Researcher: The target is HesB, an Fe-S cluster assembly protein from Amycolatopsis, and the binder is a 79-residue miniprotein.

Target sequence: MFTITESAAEAINQLTAAQDVQVRGGLRMTLSGLPEDGAALSVEITSHPAPGDDVVDAAGTQVFLARETRVRLADKILDARKDVNGHFTFLVANPQ

Starting binder: MLPAGWKEYTKEELEKLGLKKAKAKAKEVELNGKKILFFQFVFSPDITEEEIEEDIKIIEKLAEEYKGNLDEVVVLFFQ

What is the site like?

Modeller: The binder's third strand pairs with the target strand running from F88 to V92. Nearby, the target offers hydrophobic L15, L31, L41, V43 and I45, and polar R81, D83, N85 and H87. Every structure and outcome here is a computed prediction, with no laboratory measurement behind it.

Researcher: The first binder mutations are L31K, E49D and F78L. Binder L31 touches target Q19 and I45, E49 grazes target Q96, and F78 meets target L31, L41, K76 and V92. Does the modelled complex tighten or loosen?

Modeller: It loosens. K31 forms a salt bridge with target E44, but L78 makes only faint contact, and hydrogen bonds to target A18 and Q19 disappear. Those losses may outweigh the new charge pair.

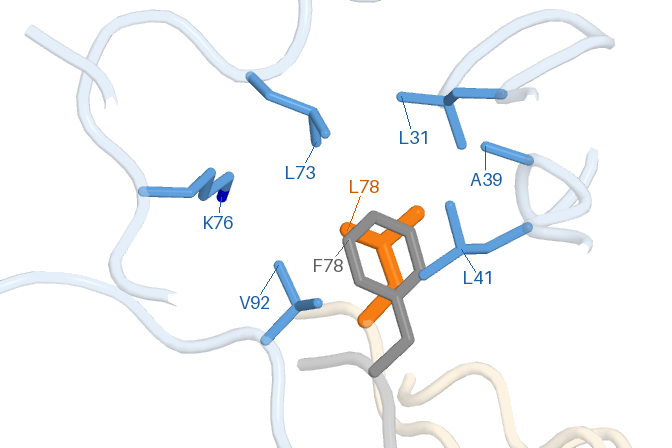
F78L near target L31, L41 and V92, with the old side chain gray, the new one orange and target residues blue. Each close-up shows one of several predicted models, with close polar atoms joined by dashes; the discussion ignores those that don't recur across predictions.

Researcher: A24G, Q40F and F78K, again on the starting sequence? A24 has no lasting contact, Q40 hydrogen-bonds to target L41's backbone, and F78 fills its largely hydrophobic patch. How does predicted affinity change?

Modeller: It probably falls sharply, and no reliable pose emerges. A charge in that patch could be costly, as could a flexible glycine within a strand.

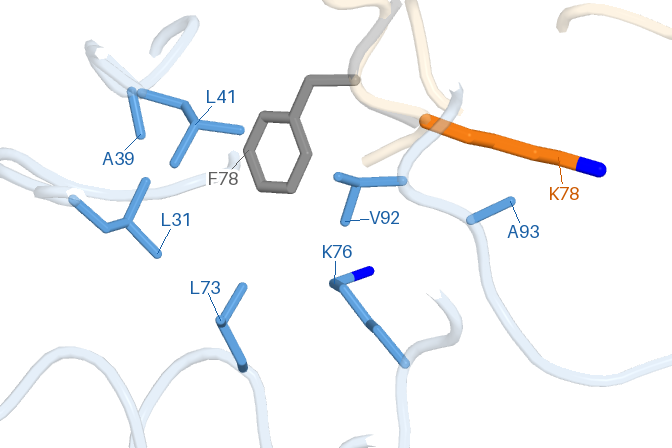
F78K overlaid on the earlier pose, near target L31, L41 and V92.

Researcher: Next are Q40T and F77A. Q40 adjoins target L41, while F77 lies against target T89 and L91. What is the predicted binding consequence?

Modeller: Enhanced binding, so this becomes the parent sequence. T40 keeps the hydrogen bond, and A77 keeps the backbone pairing with target F90 and V92. Binder I56 and V75 now reach target T89. Removing the ring may let them settle closer, and threonine suits a strand.

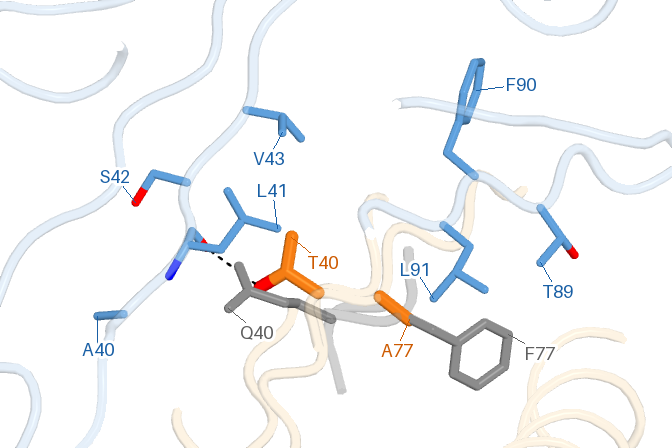
F77A and Q40T near target L41, T89 and L91.

Researcher: Now K25R, E64D, L76V and F78L. On the target, K25 hydrogen-bonds to S42, E64 meets N85 and H87, L76 touches V43 and F90, and F78 touches L31, L73, K76 and V92. Tighter or looser in the model?

Modeller: Tighter, and the parent sequence takes all four. R25 adds contact with target A40, D64 hydrogen-bonds to target N85, and V76 also reaches target L41. The strands may fit more snugly. F78L also appeared in a weaker variant, so its accompanying mutations evidently matter.

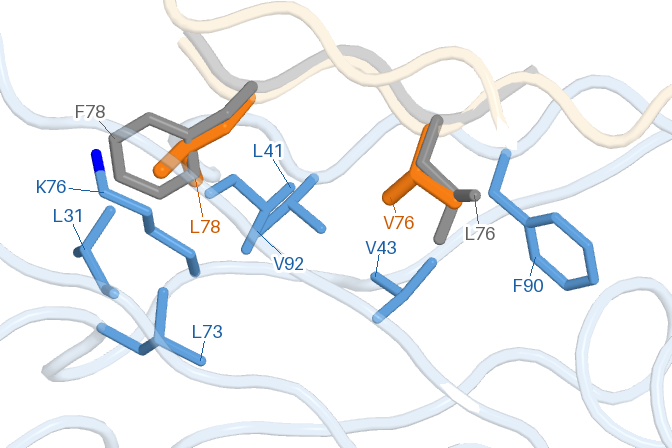
F78L and L76V near target L41, V43, F90 and V92.

Researcher: How do E15K, I52V and V73I change expected affinity? E15 and I52 make no persistent contact, while V73 touches target H87 and pairs with target F88.

Modeller: They probably raise it, and all three join the parent sequence. I73 keeps the same partners, K15 and V52 stay off the interface, and binder L78 gains target L73. The contacts don't clearly explain the improvement.

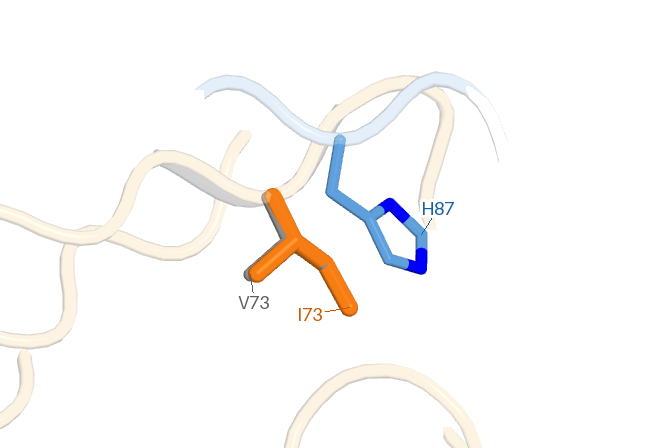
V73I beside target H87.

Researcher: Take P3Y, K23L, E49D and E60F. P3 brushes target S42, K23 hydrogen-bonds to target G38, and E49 has no regular partner. E60 forms a salt bridge with target R81 and a hydrogen bond with target T89. What is predicted for binding?

Modeller: Greatly reduced binding. L23 and F60 still touch the target, but their nonpolar side chains cannot make those hydrogen bonds or the salt bridge, which plausibly explains the drop.

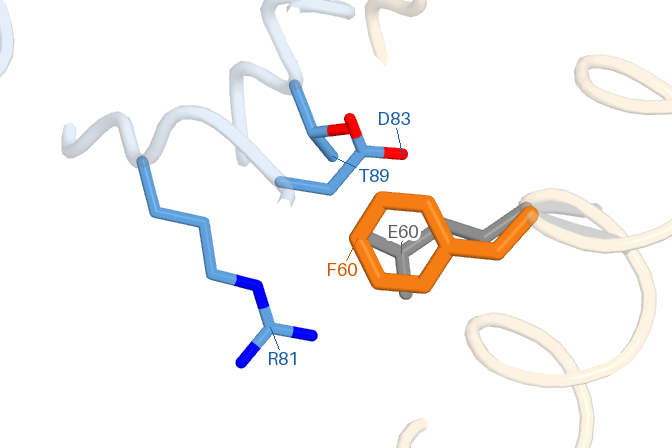
E60F near target R81, D83 and T89.

Researcher: What about F38Y, I73L and L78V? F38 rests on target V43 and I45, I73 pairs with target F88, and L78 spans target L31, L73, K76 and V92. Does the computed complex tighten or loosen?

Modeller: It loosens. Y38 gains a hydrogen bond to target I45's backbone, but binder L73 loses its pairing and V78 retains only target V92. Valine may be too short to fill that patch.

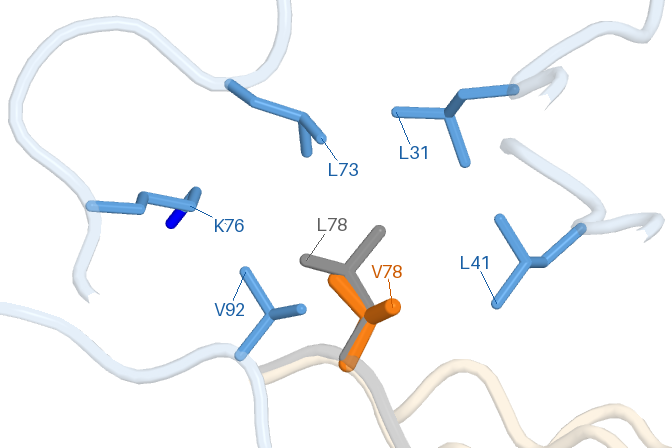
L78V near target L31, L73, K76 and V92.

Researcher: F38L and E72M alter the ring against target V43 and I45 and a glutamate skimming target L15, G86 and F88. What happens to predicted affinity?

Modeller: It probably drops steeply, with no dependable pose. Leucine may cover the hydrophobic surface less well than a flat ring, though methionine's part cannot be separated.

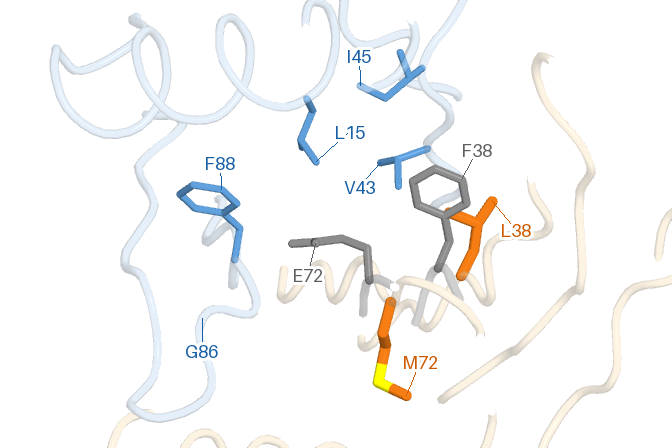
E72M and F38L near target L15, V43, I45 and F88.

Researcher: Consider P3H, R25Y, D64R and I73K. On the target, P3 grazes S42, R25 meets A40 and S42, D64 hydrogen-bonds to N85 and H87, and I73 touches H87. What binding consequence is expected?

Modeller: Essentially unaltered binding, and the parent sequence stays. Y25, R64 and K73 still touch target A40, N85 and H87 respectively, but several hydrogen bonds go. Removing D64's likely repulsion with target D83 may compensate.

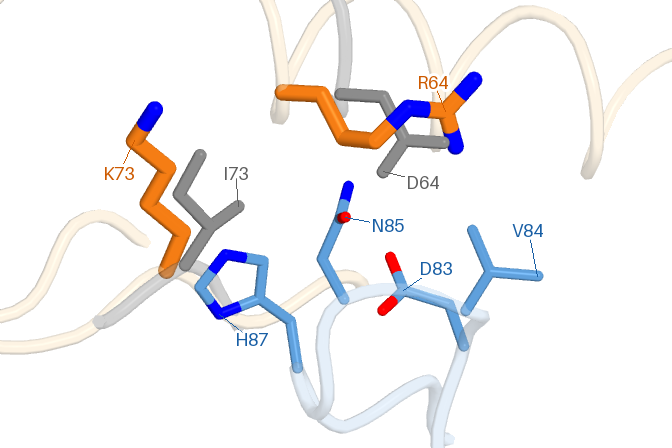
D64R and I73K near target D83, N85 and H87.

Researcher: Do A26I and E72N tighten or loosen the modelled complex? A26 has no stable contact, and E72 only skims target L15, G86 and F88.

Modeller: Neither; it is about the same, so they aren't kept. I26 stays off the interface and N72 settles against target L15, apparently adding little.

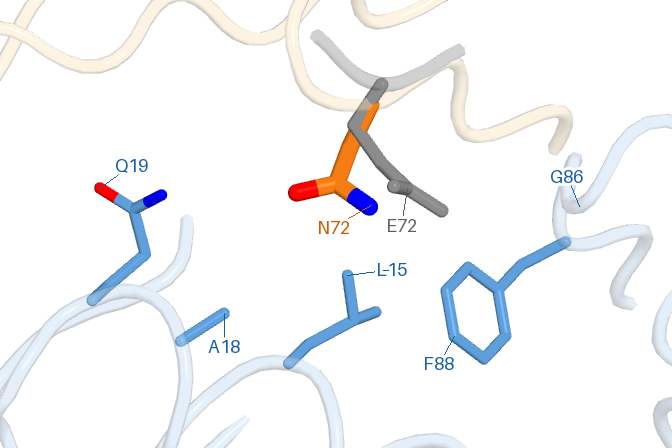
E72N near target L15, G86 and F88.

Researcher: Then V42I, D64E and E72I. V42 nestles against target A39, A40 and L41, D64 bonds to target N85 and H87, and E72 is peripheral. How does computed affinity respond?

Modeller: It probably falls a long way, and the binder has no trustworthy placement. Isoleucine may crowd position 42, but that is uncertain with three mutations together.

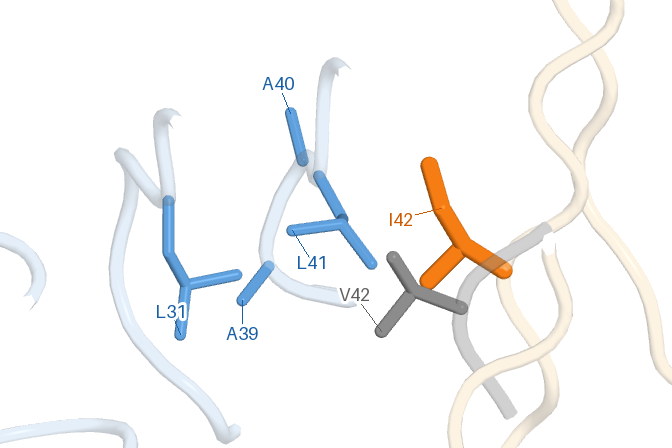
V42I near target A39, A40 and L41.

Researcher: D64F, V75F and A77G? D64 bonds to target N85 and H87, while V75 and A77 pair with the target strand from F88 to V92. What is the binding prediction?

Modeller: Much reduced binding. The pairing survives, but F64 loses the hydrogen bonds. Glycine may also destabilize the strand, and F75 may be too bulky beside target T89.

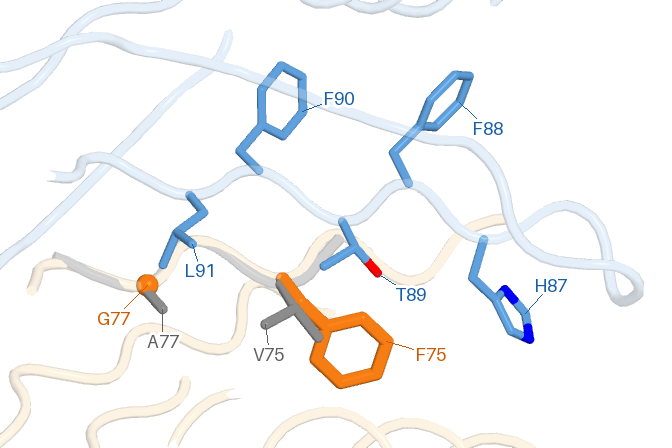
V75F and A77G along target F88, T89, F90 and L91.

Researcher: With F38W and I73Y, at the residues touching target V43 and I45 and target H87 respectively, is the modelled complex tighter or looser?

Modeller: Looser. W38 additionally reaches target L27 and E44, and Y73 hydrogen-bonds to target D83 and N85, but its pairing with target F88 goes. The larger rings may push the strands out of alignment.

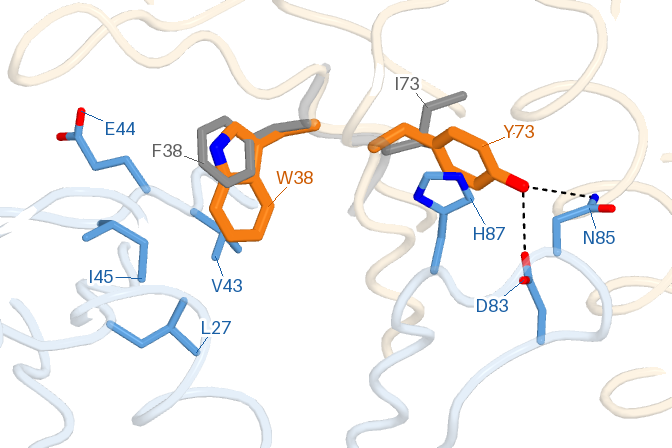
F38W and I73Y near target V43, I45, D83 and H87.

Researcher: How do R25Q and F38Y affect predicted affinity? R25 meets target A40 and S42, and F38 covers target V43 and I45.

Modeller: They probably lower it. Q25 trades its partners for target L41's backbone, and Y38 again bonds to target I45's backbone. Both tyrosine variants fare worse, suggesting that this bond may not repay placing a hydroxyl beside hydrophobic residues.

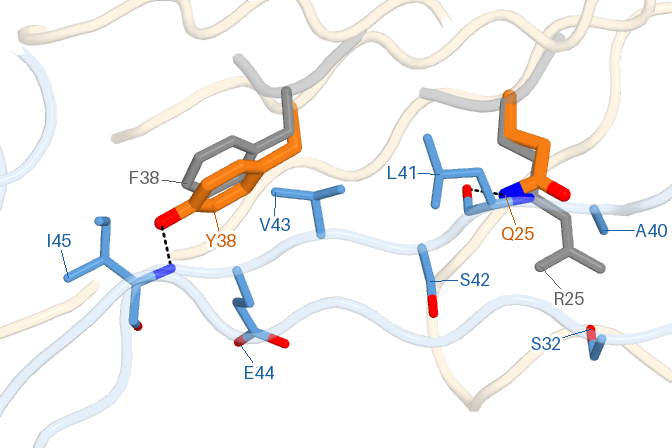
F38Y and R25Q near target A40, S42, V43 and I45.

Researcher: What is the modelled consequence of V42P and L78K? V42 touches target A39 through L41, and L78 occupies the patch around target L31 and V92.

Modeller: Severely reduced binding, without a credible pose. Proline lacks the backbone hydrogen that strand pairing uses, and lysine again brings charge to a mostly nonpolar patch. Either could be responsible.

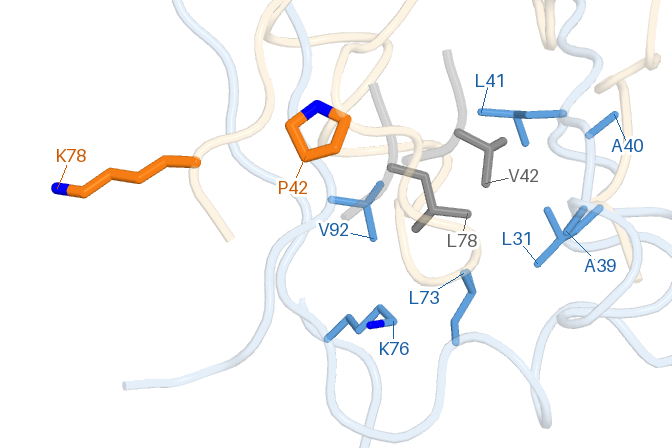
L78K and V42P overlaid on the earlier pose, near target L31, A40, L41 and V92.

Researcher: Now L31H, E49T, D64T and I73K. Binder L31 touches target Q19 and I45, E49 has no steady partner, D64 bonds to target N85 and H87, and I73 adjoins that histidine. Does the predicted complex tighten or loosen?

Modeller: It loosens. H31 loses target I45, while T64 still bonds to target N85 and K73 keeps the pairing. I73K appeared in a neutral variant, so suspicion falls more on losing the hydrophobic leucine.

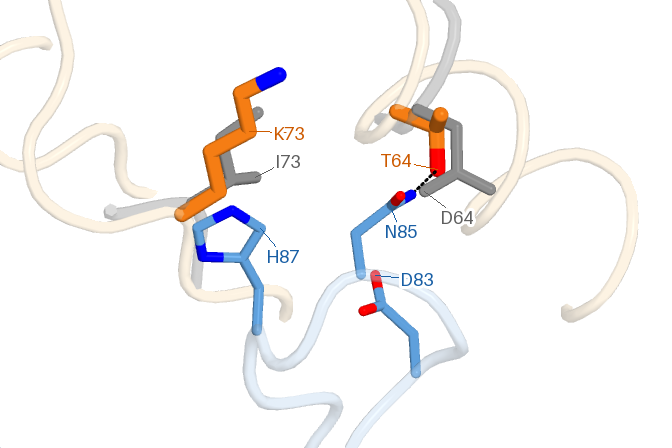
D64T and I73K near target D83, N85 and H87.

Researcher: And P3H, L31H, E60K and V76M? On the target, P3 brushes S42, binder L31 meets Q19 and I45, E60 pairs with R81, and V76 touches L41, V43 and F90. Where does expected affinity go?

Modeller: Probably down. H31 shifts toward target T16 and M76 adds target M29, but K60 loses the salt bridge. A positive side chain likely suits target R81 poorly.

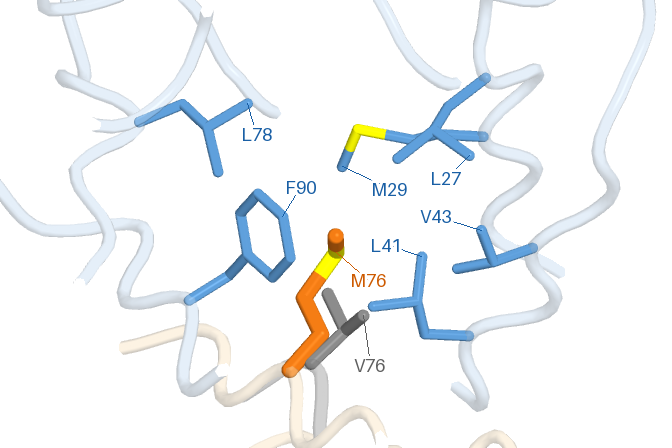
V76M near target M29, L41, V43 and F90.

Researcher: What is predicted for I56V and E60L? I56 lightly touches target R81 and L91, and E60 bonds to target R81 and T89.

Modeller: Reduced binding. V56 loses contact, and L60 merely grazes target D83 and T89. Every replacement of E60 accompanies a decline, suggesting that its polar bonds outweigh any repulsion from target D83.

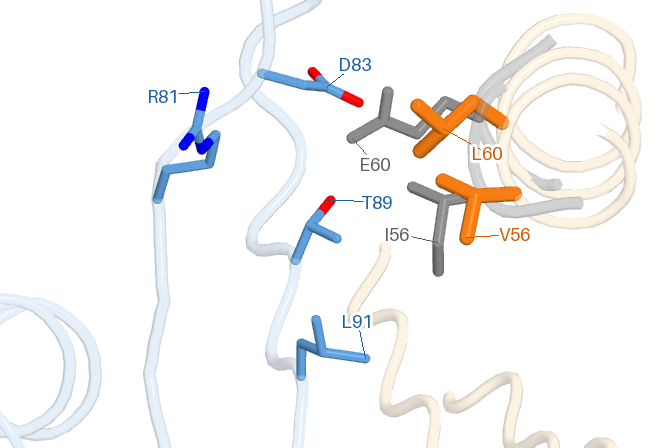
E60L and I56V near target R81, D83, T89 and L91.

Researcher: Take K23Y, K34I, V74Y and V75L. On the target, K23 bonds to G38, K34 grazes A18, V74 touches L15 and F90, and V75 touches T89. Tighter or looser in the model?

Modeller: Far looser. Y23 loses the hydrogen bond, and Y74 swaps target F90 for F88. L75 keeps its pairing, but binder F38 loses target I45. Extra bulk on the third strand may shift the binder.

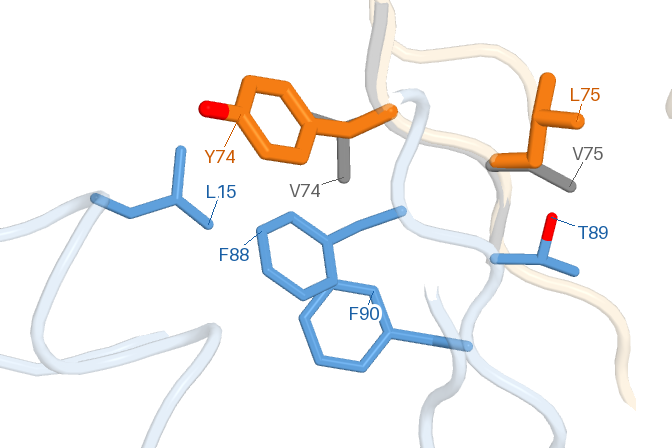
V75L and V74Y near target L15, F88, T89 and F90.

Researcher: Which design is best overall?

Modeller: The parent sequence carrying E15K, K25R, Q40T, I52V, E64D, V73I, L76V, F77A and F78L. It is predicted to bind far better than the start, with a confidently modelled interface.

Final binder: MLPAGWKEYTKEELKKLGLKKAKARAKEVELNGKKILFFTFVFSPDITEEEVEEDIKIIEKLADEYKGNLDEIVVVALQ

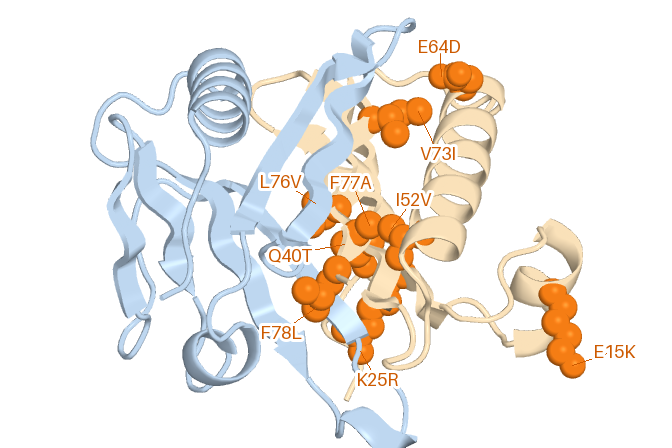
The final complex, with the target pale blue, the binder pale orange and side chains differing from the start as orange spheres.

Researcher: What does this target want from a binder?

Modeller: The predictions favor a third strand paired with target F88 through V92 and carrying modest hydrophobic side chains: valines at binder positions 74 to 76, alanine at 77 and leucine at 78. Alongside, they favor binder L31 and F38 over target I45, with compact T40 and V42 against target L41. Binder E60 supplies the negative charge for target R81, and K23 a hydrogen bond to target G38. Binder positions 25, 64 and 73 seem more tolerant.

They disfavor lysine at binder position 78, polar replacements at 31, other side chains at 38 or 60, extra bulk at 42, 74 or 75, and glycine or proline within strands. Because the mutations come in groups, each preference remains an inference.